# Fitting a nanobody to the cyclic AMP receptor protein

A patch that mixes oily side chains with polar groups poses a chemical problem: a binder must cover the hydrophobic parts without leaving buried hydrogen-bonding groups unpaired. The site here, on the cyclic AMP receptor protein of Gammaproteobacteria, is such a patch, assembled from helices, strands and loops. The binder is a 126-residue nanobody, and a script chooses its substitutions. Every structure and outcome below is computed from a model of the interface, with nothing measured.

Target sequence: MTLPGRIAQTLLNLAKQPDAMTHPDGMQIKITRQEIGQIVGCSRETVGRILKMLEDQNLISAHGKTIVVYGTR

Starting nanobody: EVQLVESGGGLVQAGDSLRLSCTASGRTLSKYDVAWFRQAPGKEREFVSVIIIKVGYTDYADSVRGRFSISADSAKNTVYLQMNSLKPEDTAVYYCAVGVKLPFGALKSVGGYDHWGQGTQVTVSS

Residues are numbered sequentially along each chain, without an antibody numbering scheme. At the start, the binder's CDR2 loop meets the target's helices through K54, V55 and Y57, while its I52 rests on target L59. In CDR3, K101 hydrogen-bonds to target D56 and N58, and P103 lies against target Y70. Binder F104 sits among target A8, L12, L59 and V69 and pairs its backbone with that of Y70. Each trial modifies the running best, initially this design.

Trial 1. L102->V, in CDR3, scores far below the starting design. The leucine only grazes target Q57, N58 and L59, and valine grazes L59 alone. The larger changes are next door: binder K101 loses its hydrogen bond to target N58, and P103 and F104 lose their hold on target Y70, although binder G105 gains a backbone bond to target G71. Leucine may help set the shape of the loop.

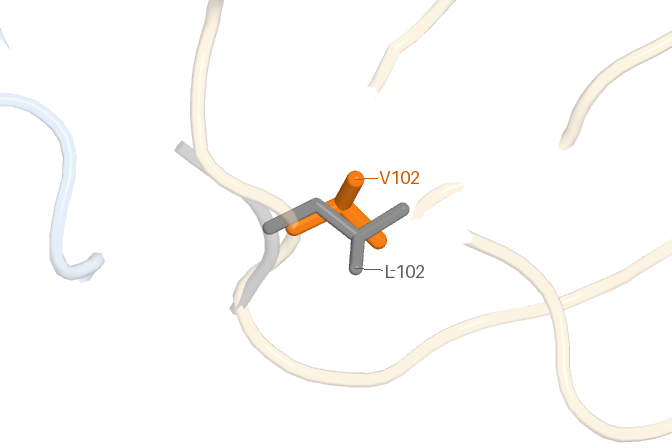
L102->V, with no target residue near enough to draw; close-ups show the old side chain in gray, the new in orange and target residues in blue. The close-ups each come from a single predicted structure, whose polar contacts are dashed; the discussion ignores those that don't recur across predictions.

Trial 2. P103->E, in CDR3, is predicted to be very damaging. Proline lies against the ring of target Y70, whereas the glutamate variant cannot be placed reliably on the target. Exchanging a rigid, nonpolar ring for a flexible, charged chain plausibly costs both packing and loop shape.

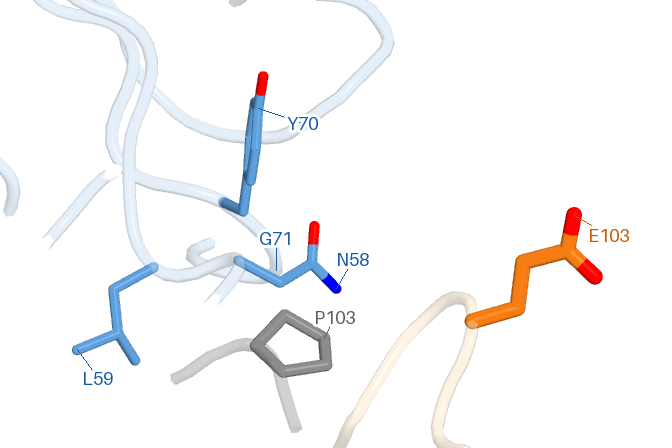
P103->E overlaid on the earlier pose, with target N58, L59, Y70 and G71.

Trial 3. With V55->Q in CDR2, predicted affinity decreases sharply. Valine nestles against target P4, L54 and Q57 while its backbone bonds to T2 and G5. Glutamine yields no trustworthy model of the complex, perhaps because its polar amide is ill suited to this largely hydrophobic spot.

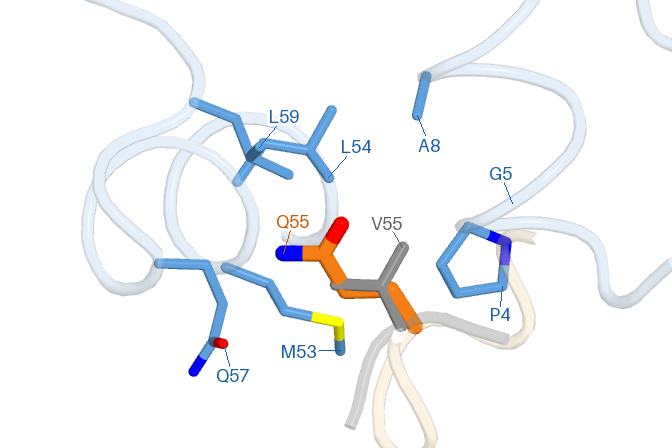
V55->Q superimposed on the earlier pose, among target P4, G5, A8, M53, L54, Q57 and L59.

Trial 4. Y57->R, also in CDR2, scores well below the running best. The tyrosine leans on Q9 in a target helix, and with arginine the binding position becomes uncertain. A flat ring probably covers this surface better than a long, charged chain.

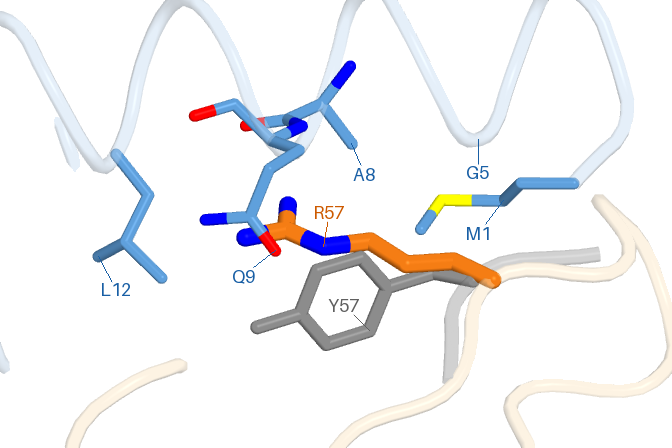
Y57->R laid onto the earlier pose, beside target M1, G5, A8, Q9 and L12.

Trial 5. V55->I is predicted to be advantageous and joins the running best. Isoleucine keeps the backbone bonds to target T2 and G5 and the packing on P4 and L54, but gives up Q57. It preserves valine's branching near the backbone and adds one carbon, which may fill the space better, though no new contact accounts for the gain.

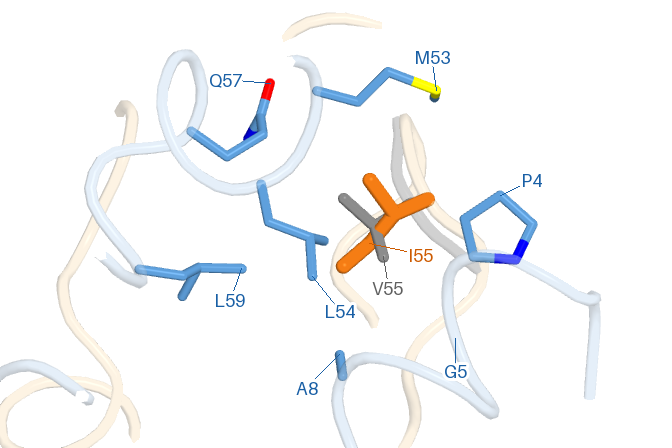
V55->I among target P4, G5, A8, M53, L54, Q57 and L59.

Trial 6. L102->S brings a large decrease in predicted affinity. Serine skims target Q57, N58 and L59 just as leucine does, but binder K101 loses its hydrogen bond to the backbone of target D56. As with valine, the trouble appears at a neighbor, again suggesting that leucine supports the loop.

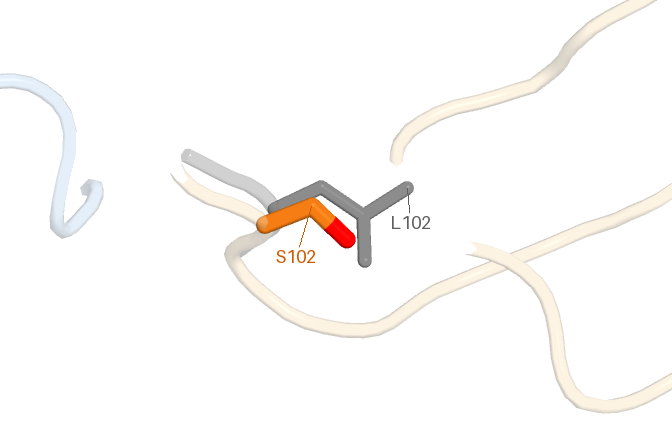
L102->S, with no target residue close enough to be shown.

Trial 7. Y57->F and K108->Y together score above the running best, and both are carried forward. Without the hydroxyl, the binder's ring at 57 packs against target A8 as well as Q9. In CDR3, K108 has no lasting contact, while Y108 just reaches target L12. Binder G105 also gains a backbone bond to target Y70, and I55 slips off target P4. Both rings suit the nonpolar helix face, but their contributions cannot be separated.

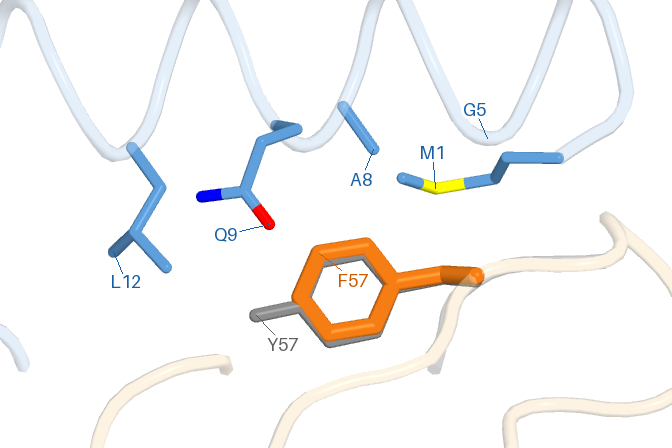
Y57->F beside target M1, G5, A8, Q9 and L12.

Trial 8. I55->M is predicted to be damaging. Methionine retains both backbone bonds and adds target P4 and L59 to the contact with L54. Binder Y108 settles onto target L12, while K54 leaves target Q57. The extra contacts do not pay off, possibly because a flexible chain costs more to hold still than a compact, branched one.

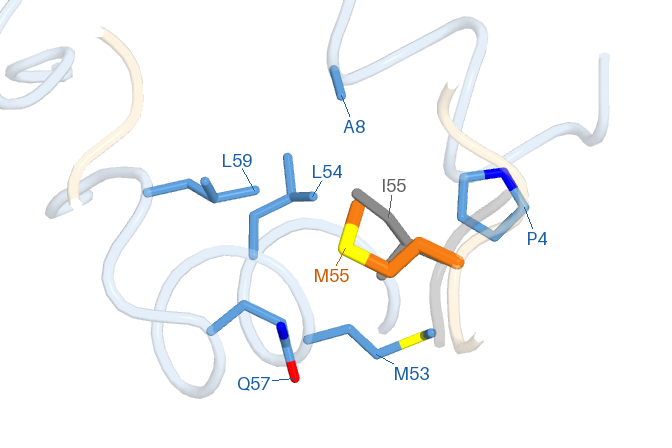
I55->M with target P4, A8, M53, L54, Q57 and L59.

Trial 9. I55->V scores level with the running best, so isoleucine stays. Valine keeps the backbone bonds and target L54, and recovers P4 and Q57. Isoleucine's advantage in trial 5 does not reappear here and may depend on the surrounding residues.

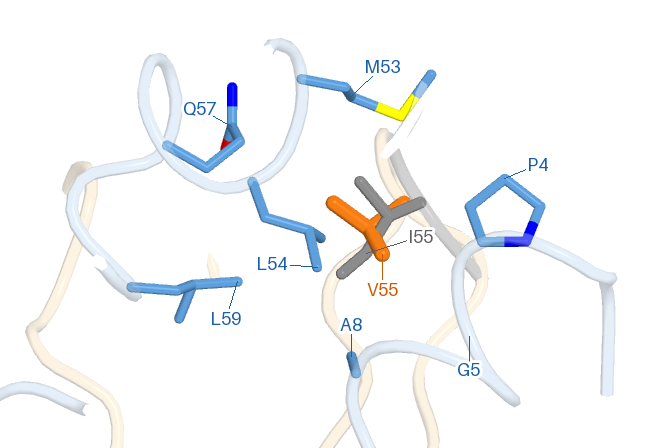
I55->V among target P4, G5, A8, M53, L54, Q57 and L59.

Trial 10. D33->T with G105->L is predicted to be tolerated, without a gain, and neither is kept. In CDR1, threonine drops aspartate's faint contact with target Q57. Leucine preserves glycine's backbone bond to target Y70 and spreads along V69 through R73, while binder Y108 packs on target L12. The added surface may be worth little, or the two substitutions may cancel.

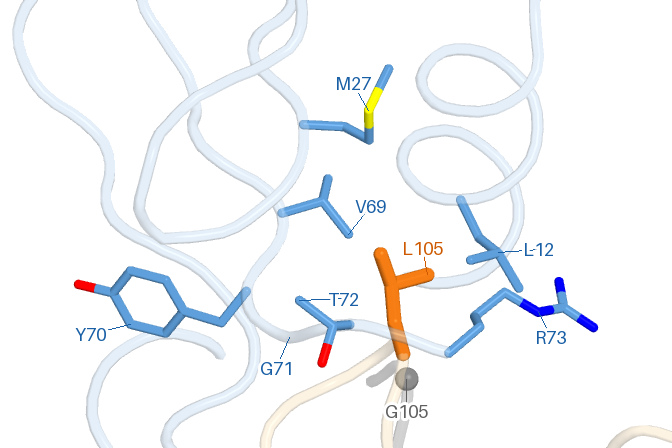
G105->L with target L12, M27, V69, Y70, G71, T72 and R73.

Trial 11. For I52->P with Y108->N, predicted affinity decreases steeply. Proline loses isoleucine's packing on target L59, and asparagine loses tyrosine's light touch on target L12. New contacts from binder I55 to target M53 and binder F57 to target L12 do not compensate. Either loss could matter, and proline may also distort CDR2.

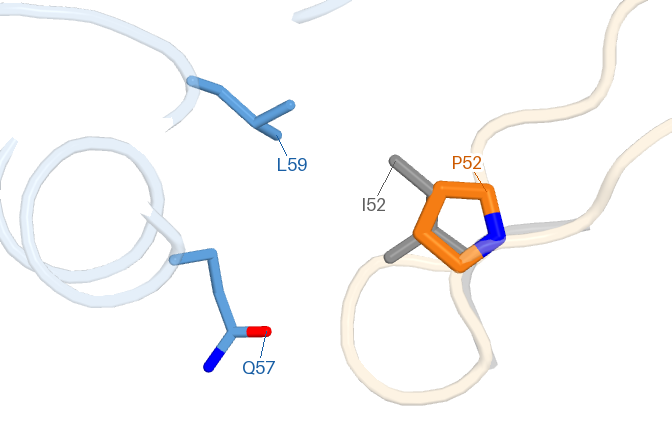
I52->P near target Q57 and L59.

Trial 12. P103->M and G105->Y jointly score below the running best. Methionine packs on target Y70 as proline does, but tyrosine rests on target G71 and moves the backbone bond there from Y70. Target Q57 trades binder K54 for I52 and a hydrogen bond from D33, and binder F104 reaches target T72. The shifted pairing or the loss of proline's rigidity could be responsible.

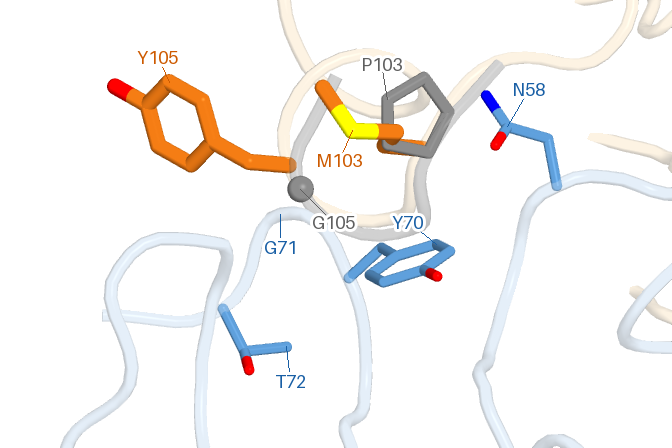
P103->M and G105->Y with target N58, Y70, G71 and T72.

Trial 13. L102->F is predicted to be severely damaging. Leucine's light contacts with target Q57, N58 and L59 give way to a complex that cannot be modelled with confidence. Smaller, polar and bulkier replacements all fare badly, so leucine's particular shape probably matters.

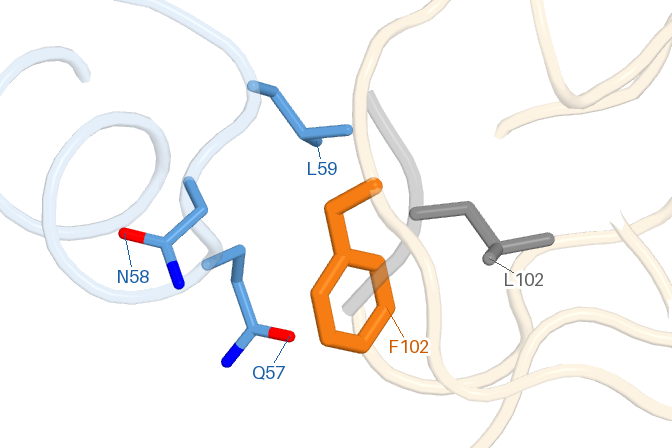
L102->F beside target Q57, N58 and L59.

Trial 14. G105->Q decreases predicted affinity. Like tyrosine in trial 12, glutamine packs on target G71 and moves the backbone bond from Y70 to G71, while binder F104 picks up target T72. The leucine variant keeps the Y70 bond and holds its score, so the pairing seems to matter more than side-chain size.

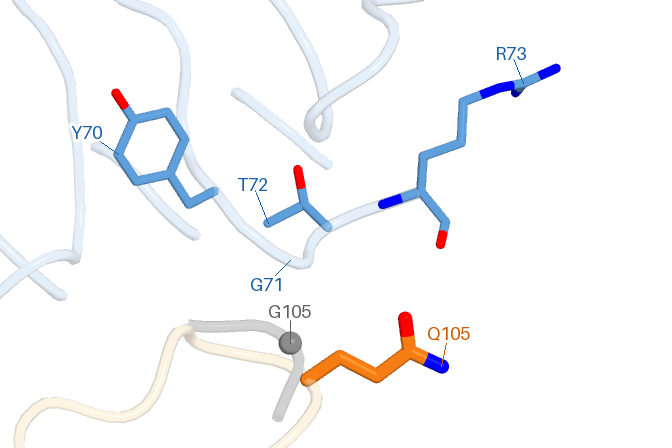
G105->Q with target Y70, G71, T72 and R73.

Trial 15. S109->R, in CDR3, scores above the running best and is retained. Serine makes no stable contact, whereas arginine hydrogen-bonds to the backbone of target G71. Binder F57 adds target G5, and Y108 packs on target L12. Arginine's reach probably lets it engage G71 without disturbing the pairing at Y70.

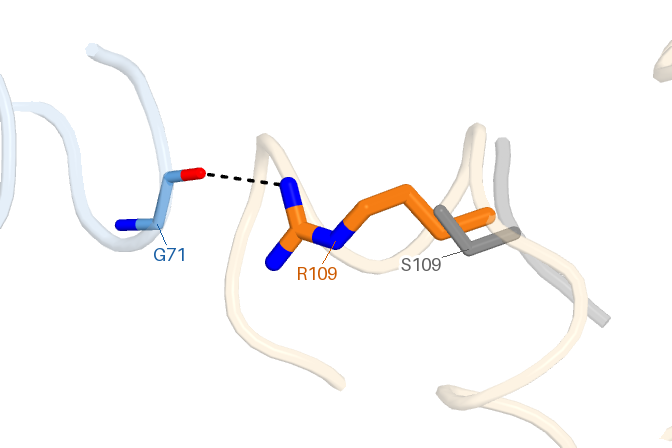
S109->R and target G71.

Trial 16. K101->R with F104->M leaves predicted affinity about unchanged, and the pair is not adopted. Arginine keeps lysine's hydrogen bonds to target D56 and N58, with packing moving from Q57 to N58. Methionine keeps phenylalanine's hydrophobic partners and backbone bond, and adds target T72. Each appears to do its predecessor's job, though neither is tested alone.

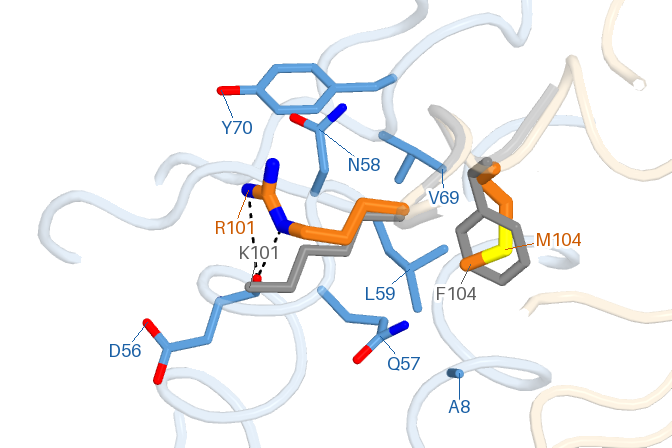
K101->R and F104->M with target A8, D56, Q57, N58, L59, V69 and Y70.

The best design carries V55->I, Y57->F, K108->Y and S109->R. It scores far above the start, and its interface is predicted with confidence.

Final nanobody: EVQLVESGGGLVQAGDSLRLSCTASGRTLSKYDVAWFRQAPGKEREFVSVIIIKIGFTDYADSVRGRFSISADSAKNTVYLQMNSLKPEDTAVYYCAVGVKLPFGALYRVGGYDHWGQGTQVTVSS

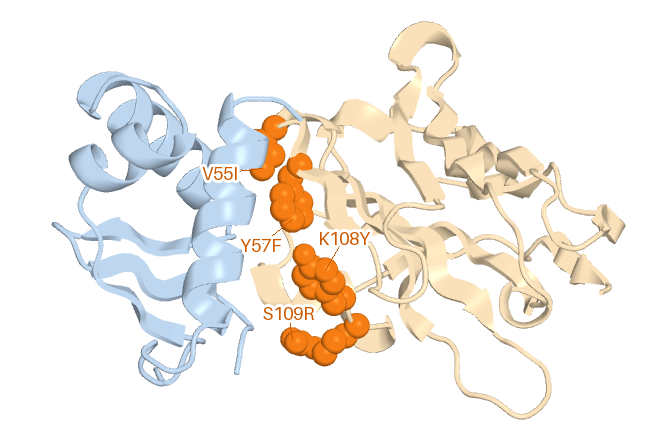
The final complex, with the target pale blue, the binder pale orange and side chains that differ from the start as orange spheres.

For this target, the predictions favor hydrophobic cover held in place by backbone hydrogen bonds. In the binder's CDR2, that means isoleucine at 52 against target L59, isoleucine or valine at 55 with its backbone bonded to target T2 and G5, and an aromatic ring at 57 over target A8 and Q9.

In CDR3, they favor a long basic residue at 101 by target D56, leucine at 102, proline at 103 and a large hydrophobe at 104 among target A8, L12, L59 and V69. The backbones of binder 104 and 105 are best paired with target Y70. Tyrosine at 108 covers target L12, and arginine at 109 reaches target G71.

The predictions argue against glutamine or methionine at binder position 55, arginine at 57, glutamate at 103, replacing L102, and side chains at 105 that shift its backbone bond to target G71. Extra contacts alone are a poor guide to predicted affinity here.